# Side-chain swaps in a minibinder against a Mycolicibacterium serine/threonine protein kinase

Target sequence, possibly a single domain of the kinase: MFAIAAALASALVLGGDDTPSSRSPLAAPAQSSEPTGPSQAGRSTAAVDGVSGTDSRGFVGHSARCDSSSSPVALIRTAQSLAIICQTTSGDFYYRGERLRDGANLEIRNAQRSGPGFVAVNPADGARYAVMPDLLTISSNGRVDSSESALEYGAAQ

Starting binder, a 69-residue minibinder: SPEVEELFNLFVELSNREDSTEDFEYEAGGVELFRRDGELYVRYEGTLMSAAQFDPPQMRRFLERVLPQ

Predicted complex (target, then binder):
């Protein structure tokens, strides 16, 4: 039986808003937000706003990332977990999750849209992973194994 | 089941060799056990799971459930 969220650490507020009541406008961000050329040829690309510590493939330094040929469509960070929904070039979705306390990770190739979010079912044990804007839920055998509030959530259109 | 015993014994052996980082891959009965970038994984029906999620009893139960007996 497999579940991504095993730690019961209370909401780990990463110092949430570090002492500054405002974002310090440091030197220009290191990311490529400056238009150094025509942005992506004007095509709308799914860029997920609202989730920190990411690049165009997902969570930097973590396993919750998309393959290079896939695009992120939803990301969630909780106190215990990272999870991402990726879309392949053929339009299929897959799920990747990571347990923060030890880096254990999971990939489920068959994810589907479900209401405002996505659901993936692990065929090895039937566990259901629901990535919703406010909540990451893992359930099996009719019981909720984990229900983790979103610290950050973002979805592409 | 010889496939269950083979995969289970390999899982235990590889888990106990924590200093081994050599890439490795073995597959039996639709279950893949492999090491990549120093991490041990199990793949089954398109689902990839860190082997660290399993203790030995959990791994045996999983293999007995999913492999032909």
């Amino acid at each position: 039986m497999f579940a991504i969220a095993a730690a019961l650490a209370s909401a780990l507020v990463l110092g949430g808003d570090d002492t500054p009541s405002s974002r310090s406008p440091l030197a220009a961000p290191a990311q490529s937000s400056e238009p150094t050329g025509p942005s992506q040829a004007g095509r709308s690309t799914a860029a997920v706003d609202g989730v920190s510590g990411t690049d165009s493939r997902g969570f930097v330094g973590h396993s919750a990332r998309c393959d290079s040929s896939s695009s992120p469509v939803a990301l969630i960070r909780t106190a215990q977990s990272l999870a991402i929904i990726c879309q392949t070039t053929s339009g299929d979705f897959y799920y990747r999750g990571e347990r923060l306390r030890d880096g254990a990770n999971l990939e489920i190739r068959n994810a589907q849209r479900s209401g405002p979010g996505f659901v993936a079912v692990n065929p090895a044990d039937g566990a259901r992973y629901a990535v919703m804007p406010d909540l990451l839920t893992i359930s099996s055998n009719g019981r909720v194994d984990s229900s983790e509030s979103a610290l950050e959530y973002g979805a592409a259109q | 089941s010889p496939e269950v015993e083979e995969l289970f014994n390999l899982f235990v052996e590889l888990s106990n060799r924590e200093d081994s980082t050599e890439d490795f891959e073995y597959e039996a009965g639709g279950v893949e056990l492999f090491r990549r970038d120093g991490e041990l994984y199990v793949r089954y029906e398109g689902t990839l799971m860190s082997a660290a999620q399993f203790d030995p009893p959990q791994m045996r139960r999983f293999l007995e459930r999913v492999l032909p007996q």

The target site considered here comprised strand residues Arg99, Gly103 to Ile108 and Asn122, with loop residues Phe2, Asp102, Arg109 and Pro123 to Asp125. All structures and outcomes were computed, and none was confirmed by experiment. Each candidate was made from, and compared with, the best binder so far, called the working design. Initially this was the starting binder, which could not be placed reliably on the target.

## Glutamate 45 to aspartate, methionine 49 to arginine, serine 50 to valine

Predicted binding was tentatively reduced by these swaps, which shortened an acidic loop residue and put a charge and a branched side chain into the binder's fourth strand. Neither binder had a dependable pose, so contacts offered no explanation. The starting binder was retained.

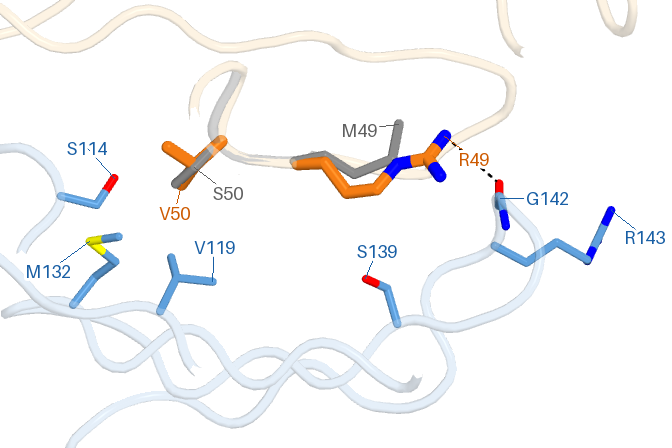
Methionine 49 to arginine and serine 50 to valine near target Val119, Met132 and Arg143, with the old binder overlaid on the new pose (old side chains gray, new orange, target blue). Each close-up shows one of several predicted models, with close polar atoms joined by dashes; the description keeps to bonds found in a majority of the models.

## Tyrosine 44 to phenylalanine, glutamate 45 to glutamine, valine 66 to leucine

These swaps were expected to leave binding about as it was. They removed a hydroxyl from the binder's third strand, neutralized the following loop residue and enlarged a side chain in the second helix. The placement remained uncertain, and the candidate was not kept.

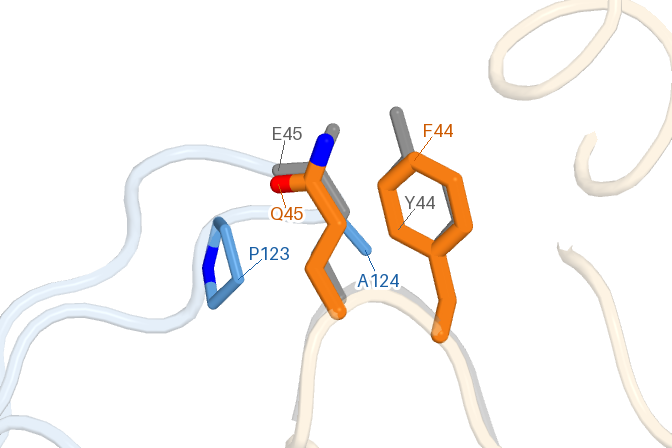
Tyrosine 44 to phenylalanine and glutamate 45 to glutamine, with target Pro123 and Ala124.

## Leucine 48 to asparagine, methionine 49 to tyrosine

The computed verdict on this pair was unfavorable. An amide and an aromatic ring replaced adjacent hydrophobic side chains in the fourth strand, but with no reliable pose the cause could not be traced. The starting binder stayed in place.

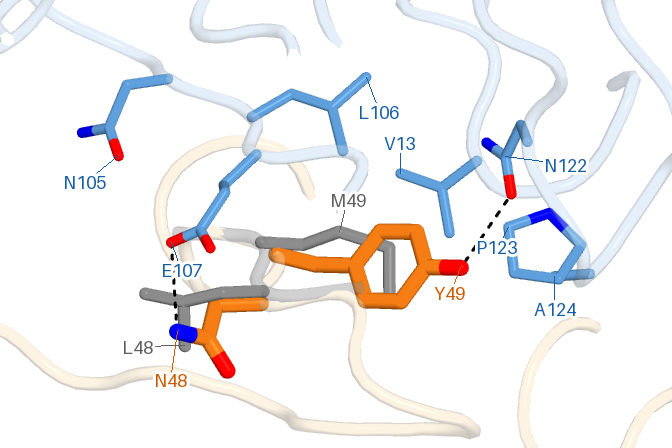
Leucine 48 to asparagine and methionine 49 to tyrosine near target Asn105 to Glu107, with the old binder overlaid on the new pose.

## Glutamate 39 to asparagine, glutamine 53 to glycine

This candidate was predicted to bind more strongly and became the working design. A credible pose emerged, in which binder Asn39, in the third strand, made no consistent contact and loop residue Gly53 grazed target Phe2, Ala3, Arg99 and Ala104. Losing a negative charge or freeing the loop may have helped, but the effects were not separated.

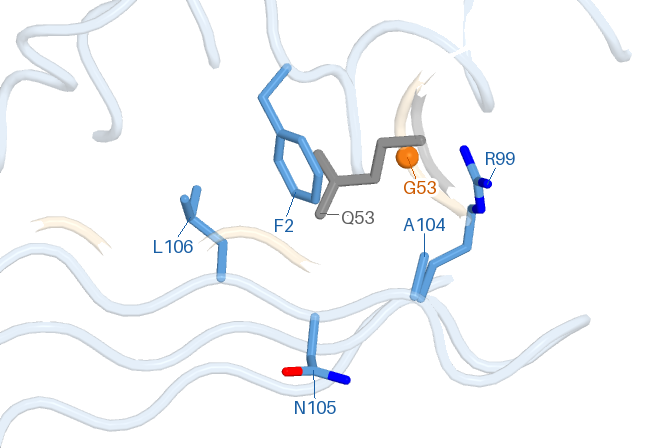
Glutamine 53 to glycine, with target Phe2, Arg99 and Ala104.

## Threonine 47 to alanine, leucine 48 to threonine, methionine 49 to glutamine

With these fourth-strand swaps the binder was a far stronger predicted hit, and all three were carried forward. Binder Ala47 rested on target Pro123 as threonine had, and Thr48 preserved the backbone hydrogen bond to target Glu107. Gln49 kept methionine's contact with target Leu106 but not with Ala124.

Elsewhere, binder Gly46 gained a backbone hydrogen bond to target Arg109 and binder Val66 settled against Ala124, while binder Ser50 lost its packing against target Asn105. A smaller residue at 47 and a strand-favoring threonine at 48 plausibly allowed longer pairing with the target's strand, although no single swap could be credited.

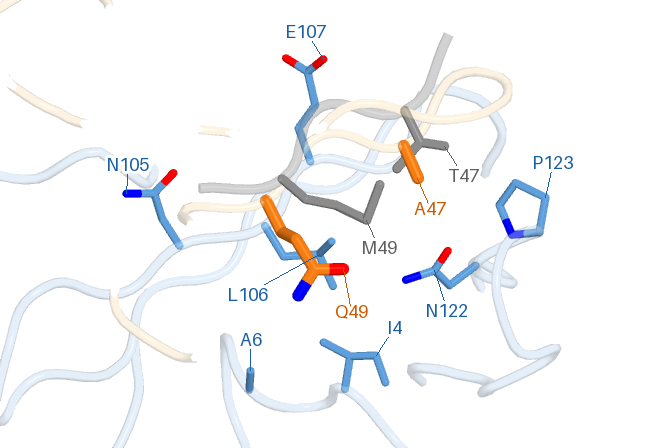
Threonine 47 to alanine and methionine 49 to glutamine, with target Leu106, Glu107 and Pro123.

## Tyrosine 44 to phenylalanine, phenylalanine 62 to methionine, arginine 65 to glutamate

These changes made the binder a poorer partner in the model and were discarded. Binder Phe44 still lay against target Pro123 and Ala124, and Met62, in the second helix, still met Ala124. Arg65 had contacted target Asp125, whereas Glu65 only brushed target Phe2. Reversing the charge beside an aspartate was a plausible cost, though the other swaps may have contributed.

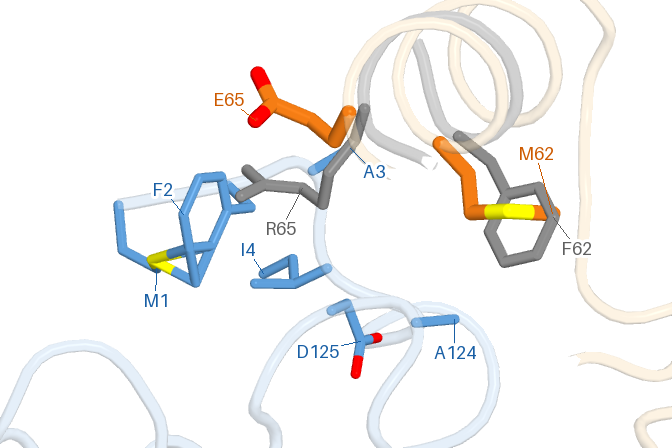
Phenylalanine 62 to methionine and arginine 65 to glutamate, with target Phe2, Ala124 and Asp125.

## Alanine 47 to lysine

Modelled binding fell sharply after this swap, which was rejected. Binder Ala47 had sat against target Pro123, and with lysine the complex lost its defined pose. A long, charged side chain probably could not fit where the strands approached each other.

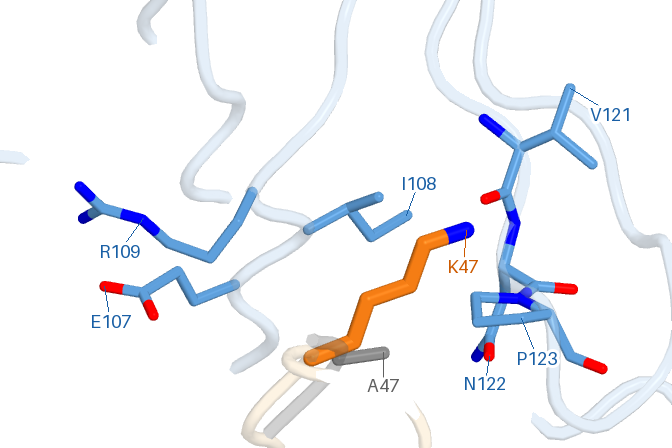
Alanine 47 to lysine overlaid on the earlier pose, with target Ile108, Arg109 and Pro123.

## Serine 50 to isoleucine, arginine 61 to lysine

This pair was expected to weaken binding greatly and was not kept. Binder Ser50 had hydrogen-bonded to the backbone of target Asn105 through both its backbone and its hydroxyl, and helical Arg61 had leaned on target Phe2. No reliable pose survived. Isoleucine cannot replace the hydroxyl's bond, which may explain the loss, but the lysine could have shared responsibility.

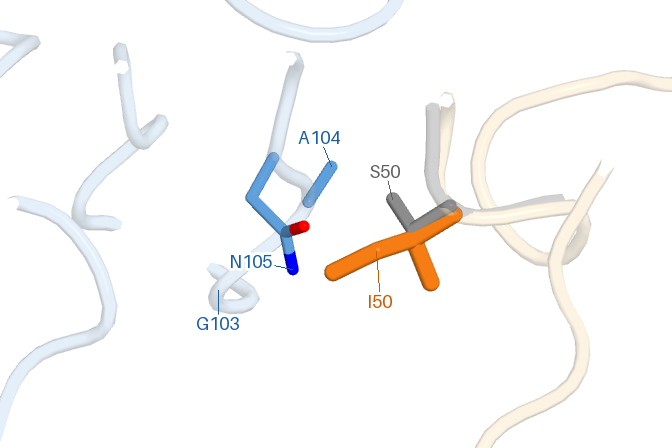
Serine 50 to isoleucine overlaid on the earlier pose, with target Gly103, Ala104 and Asn105.

## Arginine 65 to valine

The prediction for this swap was unfavorable, and arginine was retained. Binder Val65 gave up the contact with target Asp125 and only skimmed Ala124. The pose shifted, bringing binder Gln49 against target Leu8. Together with the earlier glutamate, this suggested that a long, positive side chain suited the position facing Asp125.

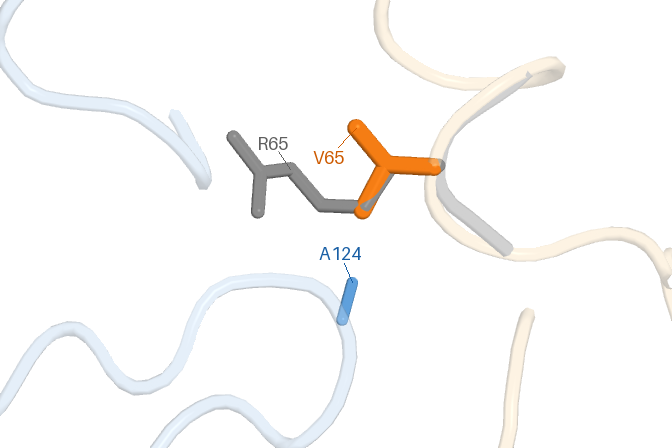
Arginine 65 to valine beside target Ala124, with the old binder overlaid on the new pose.

## Glycine 53 to glutamine

Restoring the original residue gave a candidate predicted to bind about as strongly as the working design, which kept glycine. Where binder Gly53 had grazed target Arg99 and Ala104, glutamine hydrogen-bonded to the former and rested on the latter, in a shifted pose. The added contacts brought no net gain, and glycine was evidently dispensable in this background.

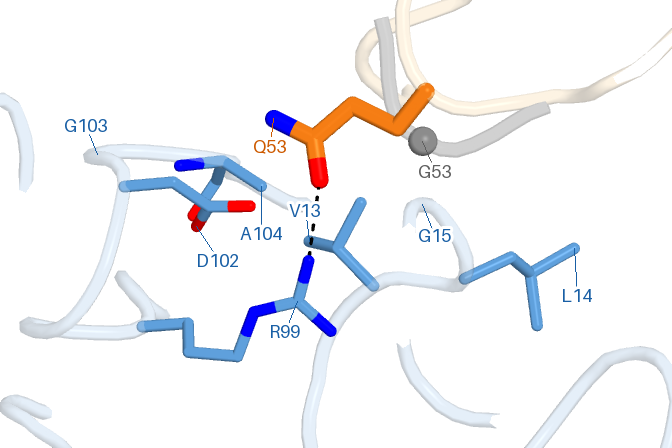
Glycine 53 to glutamine near target Arg99 and Ala104, with the old binder overlaid on the new pose.

## Glutamate 45 to aspartate

This binder was a comparable hit in the model and was not adopted. The pose moved, but binder Asp45 lay against target Pro123 as glutamate had. The loop contact apparently did not depend on the longer side chain.

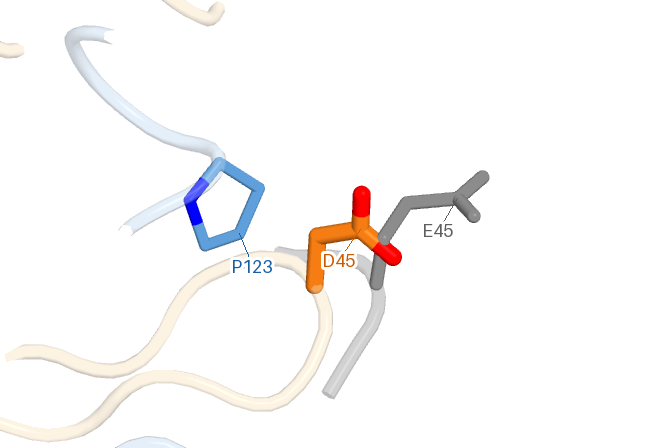
Glutamate 45 to aspartate, with target Pro123.

## Alanine 47 to arginine

Arginine here made predicted binding much worse, so alanine stayed. As with lysine, the contact of binder residue 47 with target Pro123 gave way to an uncertain placement. Both results pointed to limited room, perhaps compounded by repulsion from target Arg109.

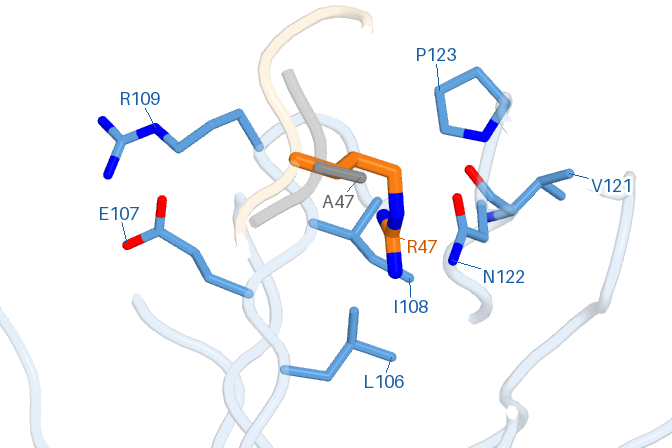
Alanine 47 to arginine overlaid on the earlier pose, with target Ile108, Arg109 and Pro123.

## Aspartate 23 to glutamate

Computed binding was tentatively reduced, and the swap was dropped. Neither residue in this binder loop touched the target consistently. The pose shifted, but the contacts did not account for the decline.

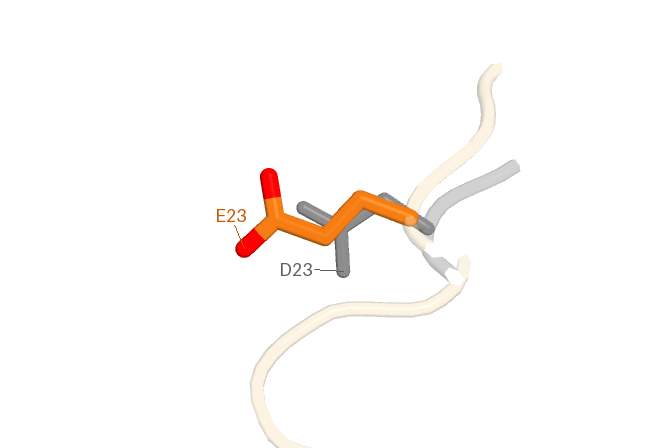
Aspartate 23 to glutamate, with no target residue close enough to be drawn.

## Alanine 52 to isoleucine

This swap was expected to improve binding and entered the working design. Binder Ala52, in the loop after the fourth strand, had made no lasting contact, whereas isoleucine reached target Asp102, Gly103 and Ala104. Binder Ser50 regained its packing against target Asn105, while binder Gln49 left target Leu106. The larger hydrophobic group probably covered surface left accessible by the target's small glycine and alanine.

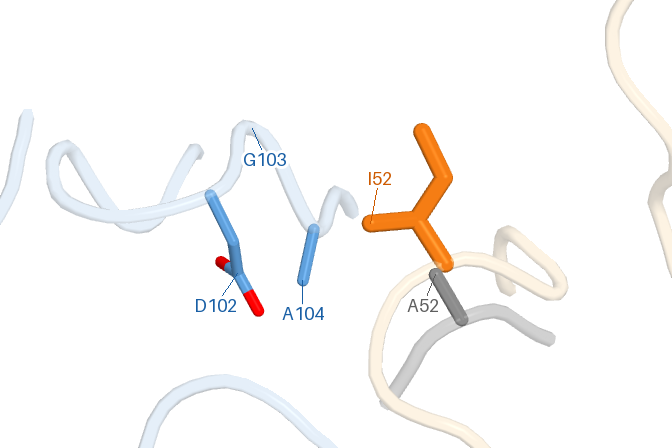
Alanine 52 to isoleucine, with target Asp102, Gly103 and Ala104.

## Tyrosine 44 to tryptophan, glycine 46 to aspartate, phenylalanine 54 to tyrosine

The computed assessment was unfavorable, and none of the three was kept. Binder Trp44 added target Pro123 to tyrosine's contact with Ala124, and Asp46 maintained the backbone bond to target Arg109 while reaching Asn110. However, Tyr54 lost phenylalanine's contact with target Phe2, and in the shifted pose binder Ile52 left target Gly103. Losses in the loop after the fourth strand may have outweighed the gains.

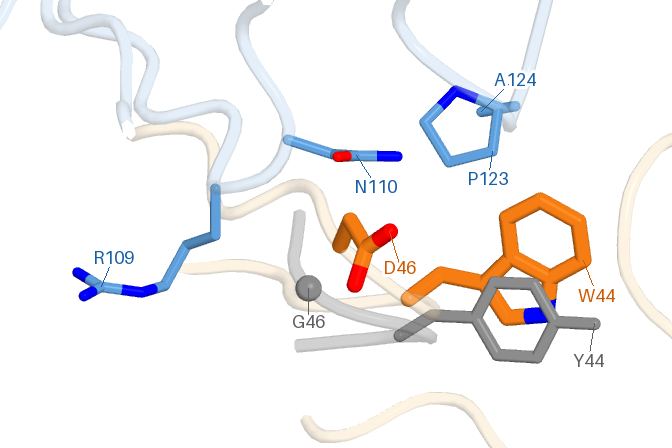
Tyrosine 44 to tryptophan and glycine 46 to aspartate, with target Arg109, Asn110, Pro123 and Ala124.

## Tyrosine 44 to phenylalanine, glutamate 45 to isoleucine, threonine 48 to lysine

This candidate was predicted to bind far more weakly and was set aside. Binder Tyr44 and Glu45 had rested on target Ala124 and Pro123, respectively, and Thr48 had paired with the backbone of target Glu107. Afterwards no pose was dependable. Phe44 had been compatible with docking earlier, which cast suspicion on the other swaps without distinguishing them.

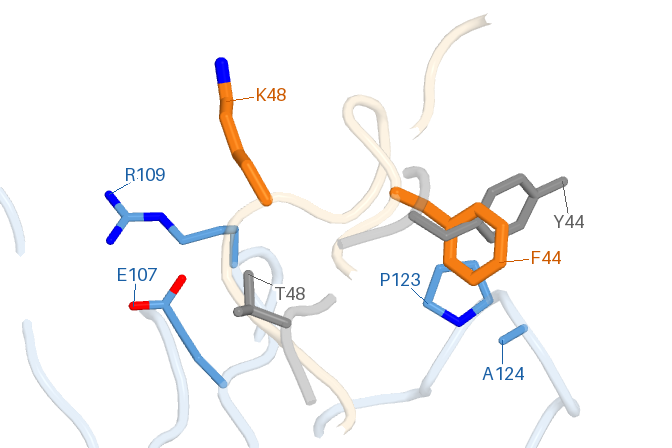
Tyrosine 44 to phenylalanine and threonine 48 to lysine overlaid on the earlier pose, with target Glu107, Pro123 and Ala124.

## Aspartate 55 to threonine

The resulting binder was a much weaker predicted hit, with no reliable pose, and aspartate was retained. Binder Asp55 had made no consistent target contact, so the interface did not explain the loss. Lying just before the second helix, it may have helped shape the binder locally.

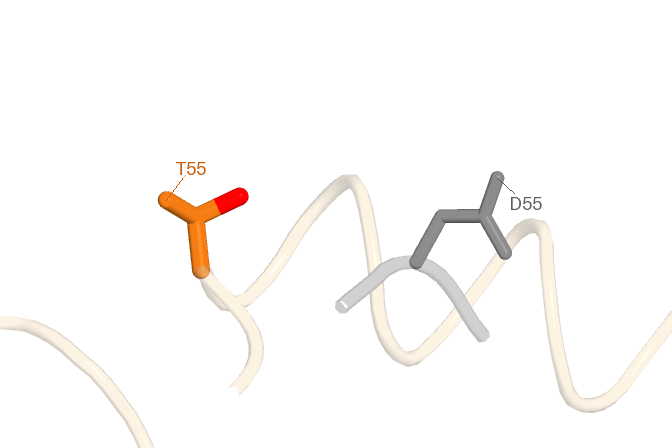
Aspartate 55 to threonine overlaid on the earlier pose, with no target residue close enough to be drawn.

## Proline 56 to arginine

This swap worsened modelled binding and was rejected. Neither residue at the start of the binder's second helix engaged the target steadily. The pose shifted, returning binder Gln49 to target Leu106 and drawing binder Ile52 off target Gly103. Losing proline's rigidity may have disturbed the preceding loop.

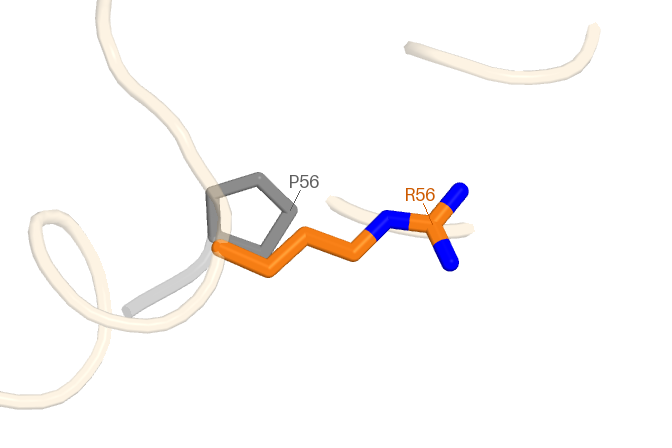
Proline 56 to arginine, with the old binder overlaid on the new pose and no target residue close enough to be drawn.

## Glutamate 45 to methionine, threonine 48 to lysine, serine 50 to leucine

Predicted binding dropped steeply, and the working design stood. Binder Glu45 had contacted target Pro123, while Thr48 and Ser50 had hydrogen-bonded to target Glu107 and Asn105. The candidate could not be placed reliably. Lysine at 48 and an aliphatic residue at 50 had each accompanied such a loss before, though neither was tested alone.

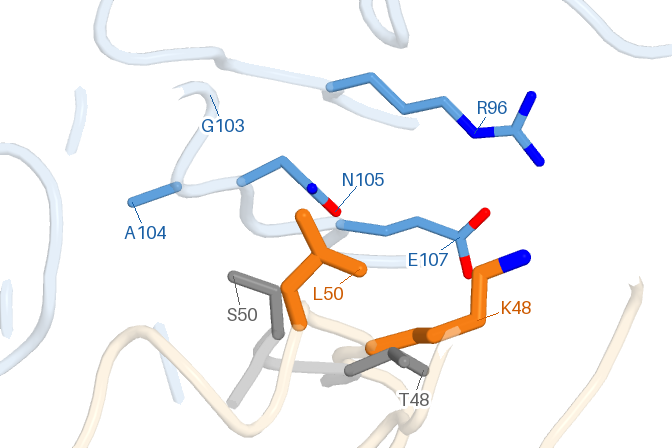
Threonine 48 to lysine and serine 50 to leucine overlaid on the earlier pose, with target Ala104, Asn105 and Glu107.

## The resulting design

The best design overall carried Asn39, Ala47, Thr48, Gln49, Ile52 and Gly53. It had a confidently modelled interface and was predicted to bind far better than the starting binder.

Its sequence was: SPEVEELFNLFVELSNREDSTEDFEYEAGGVELFRRDGNLYVRYEGATQSAIGFDPPQMRRFLERVLPQ

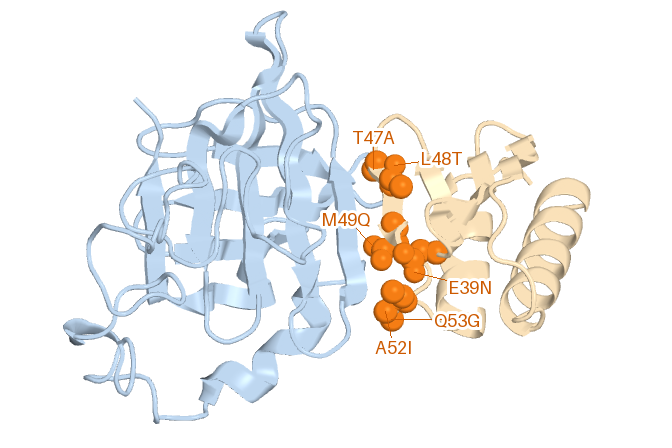
The whole final complex, with the target pale blue, the binder pale orange and side chains differing from the start as orange spheres.

## What the predictions favored against this target

The predictions favored strand pairing, with the backbones of binder Gly46, Thr48 and Ser50 bonded to target Arg109, Glu107 and Asn105, respectively. Position 47 called for a small side chain against target Pro123, and serine at 50 supplied a further bond through its hydroxyl. Beyond the strand, isoleucine was preferred to alanine at 52, covering target Asp102 to Ala104.

Around this pairing, the ring-bearing and hydrophobic binder residues Tyr44, Phe62 and Val66 gathered on target Ala124, while Phe54 and Phe62 met target Phe2. Arginine was favored at 65, opposite target Asp125. Position 45 accepted either acidic residue, and 53 either glycine or glutamine.

The clearest changes to avoid were lysine or arginine at 47 and threonine at 55. Valine at 65, arginine at 56 and glutamate at 23 carried smaller predicted costs, so even residues without target contacts mattered. Lysine at 48 and aliphatic residues at 50 also appeared unfavorable, although that evidence came only from combined swaps.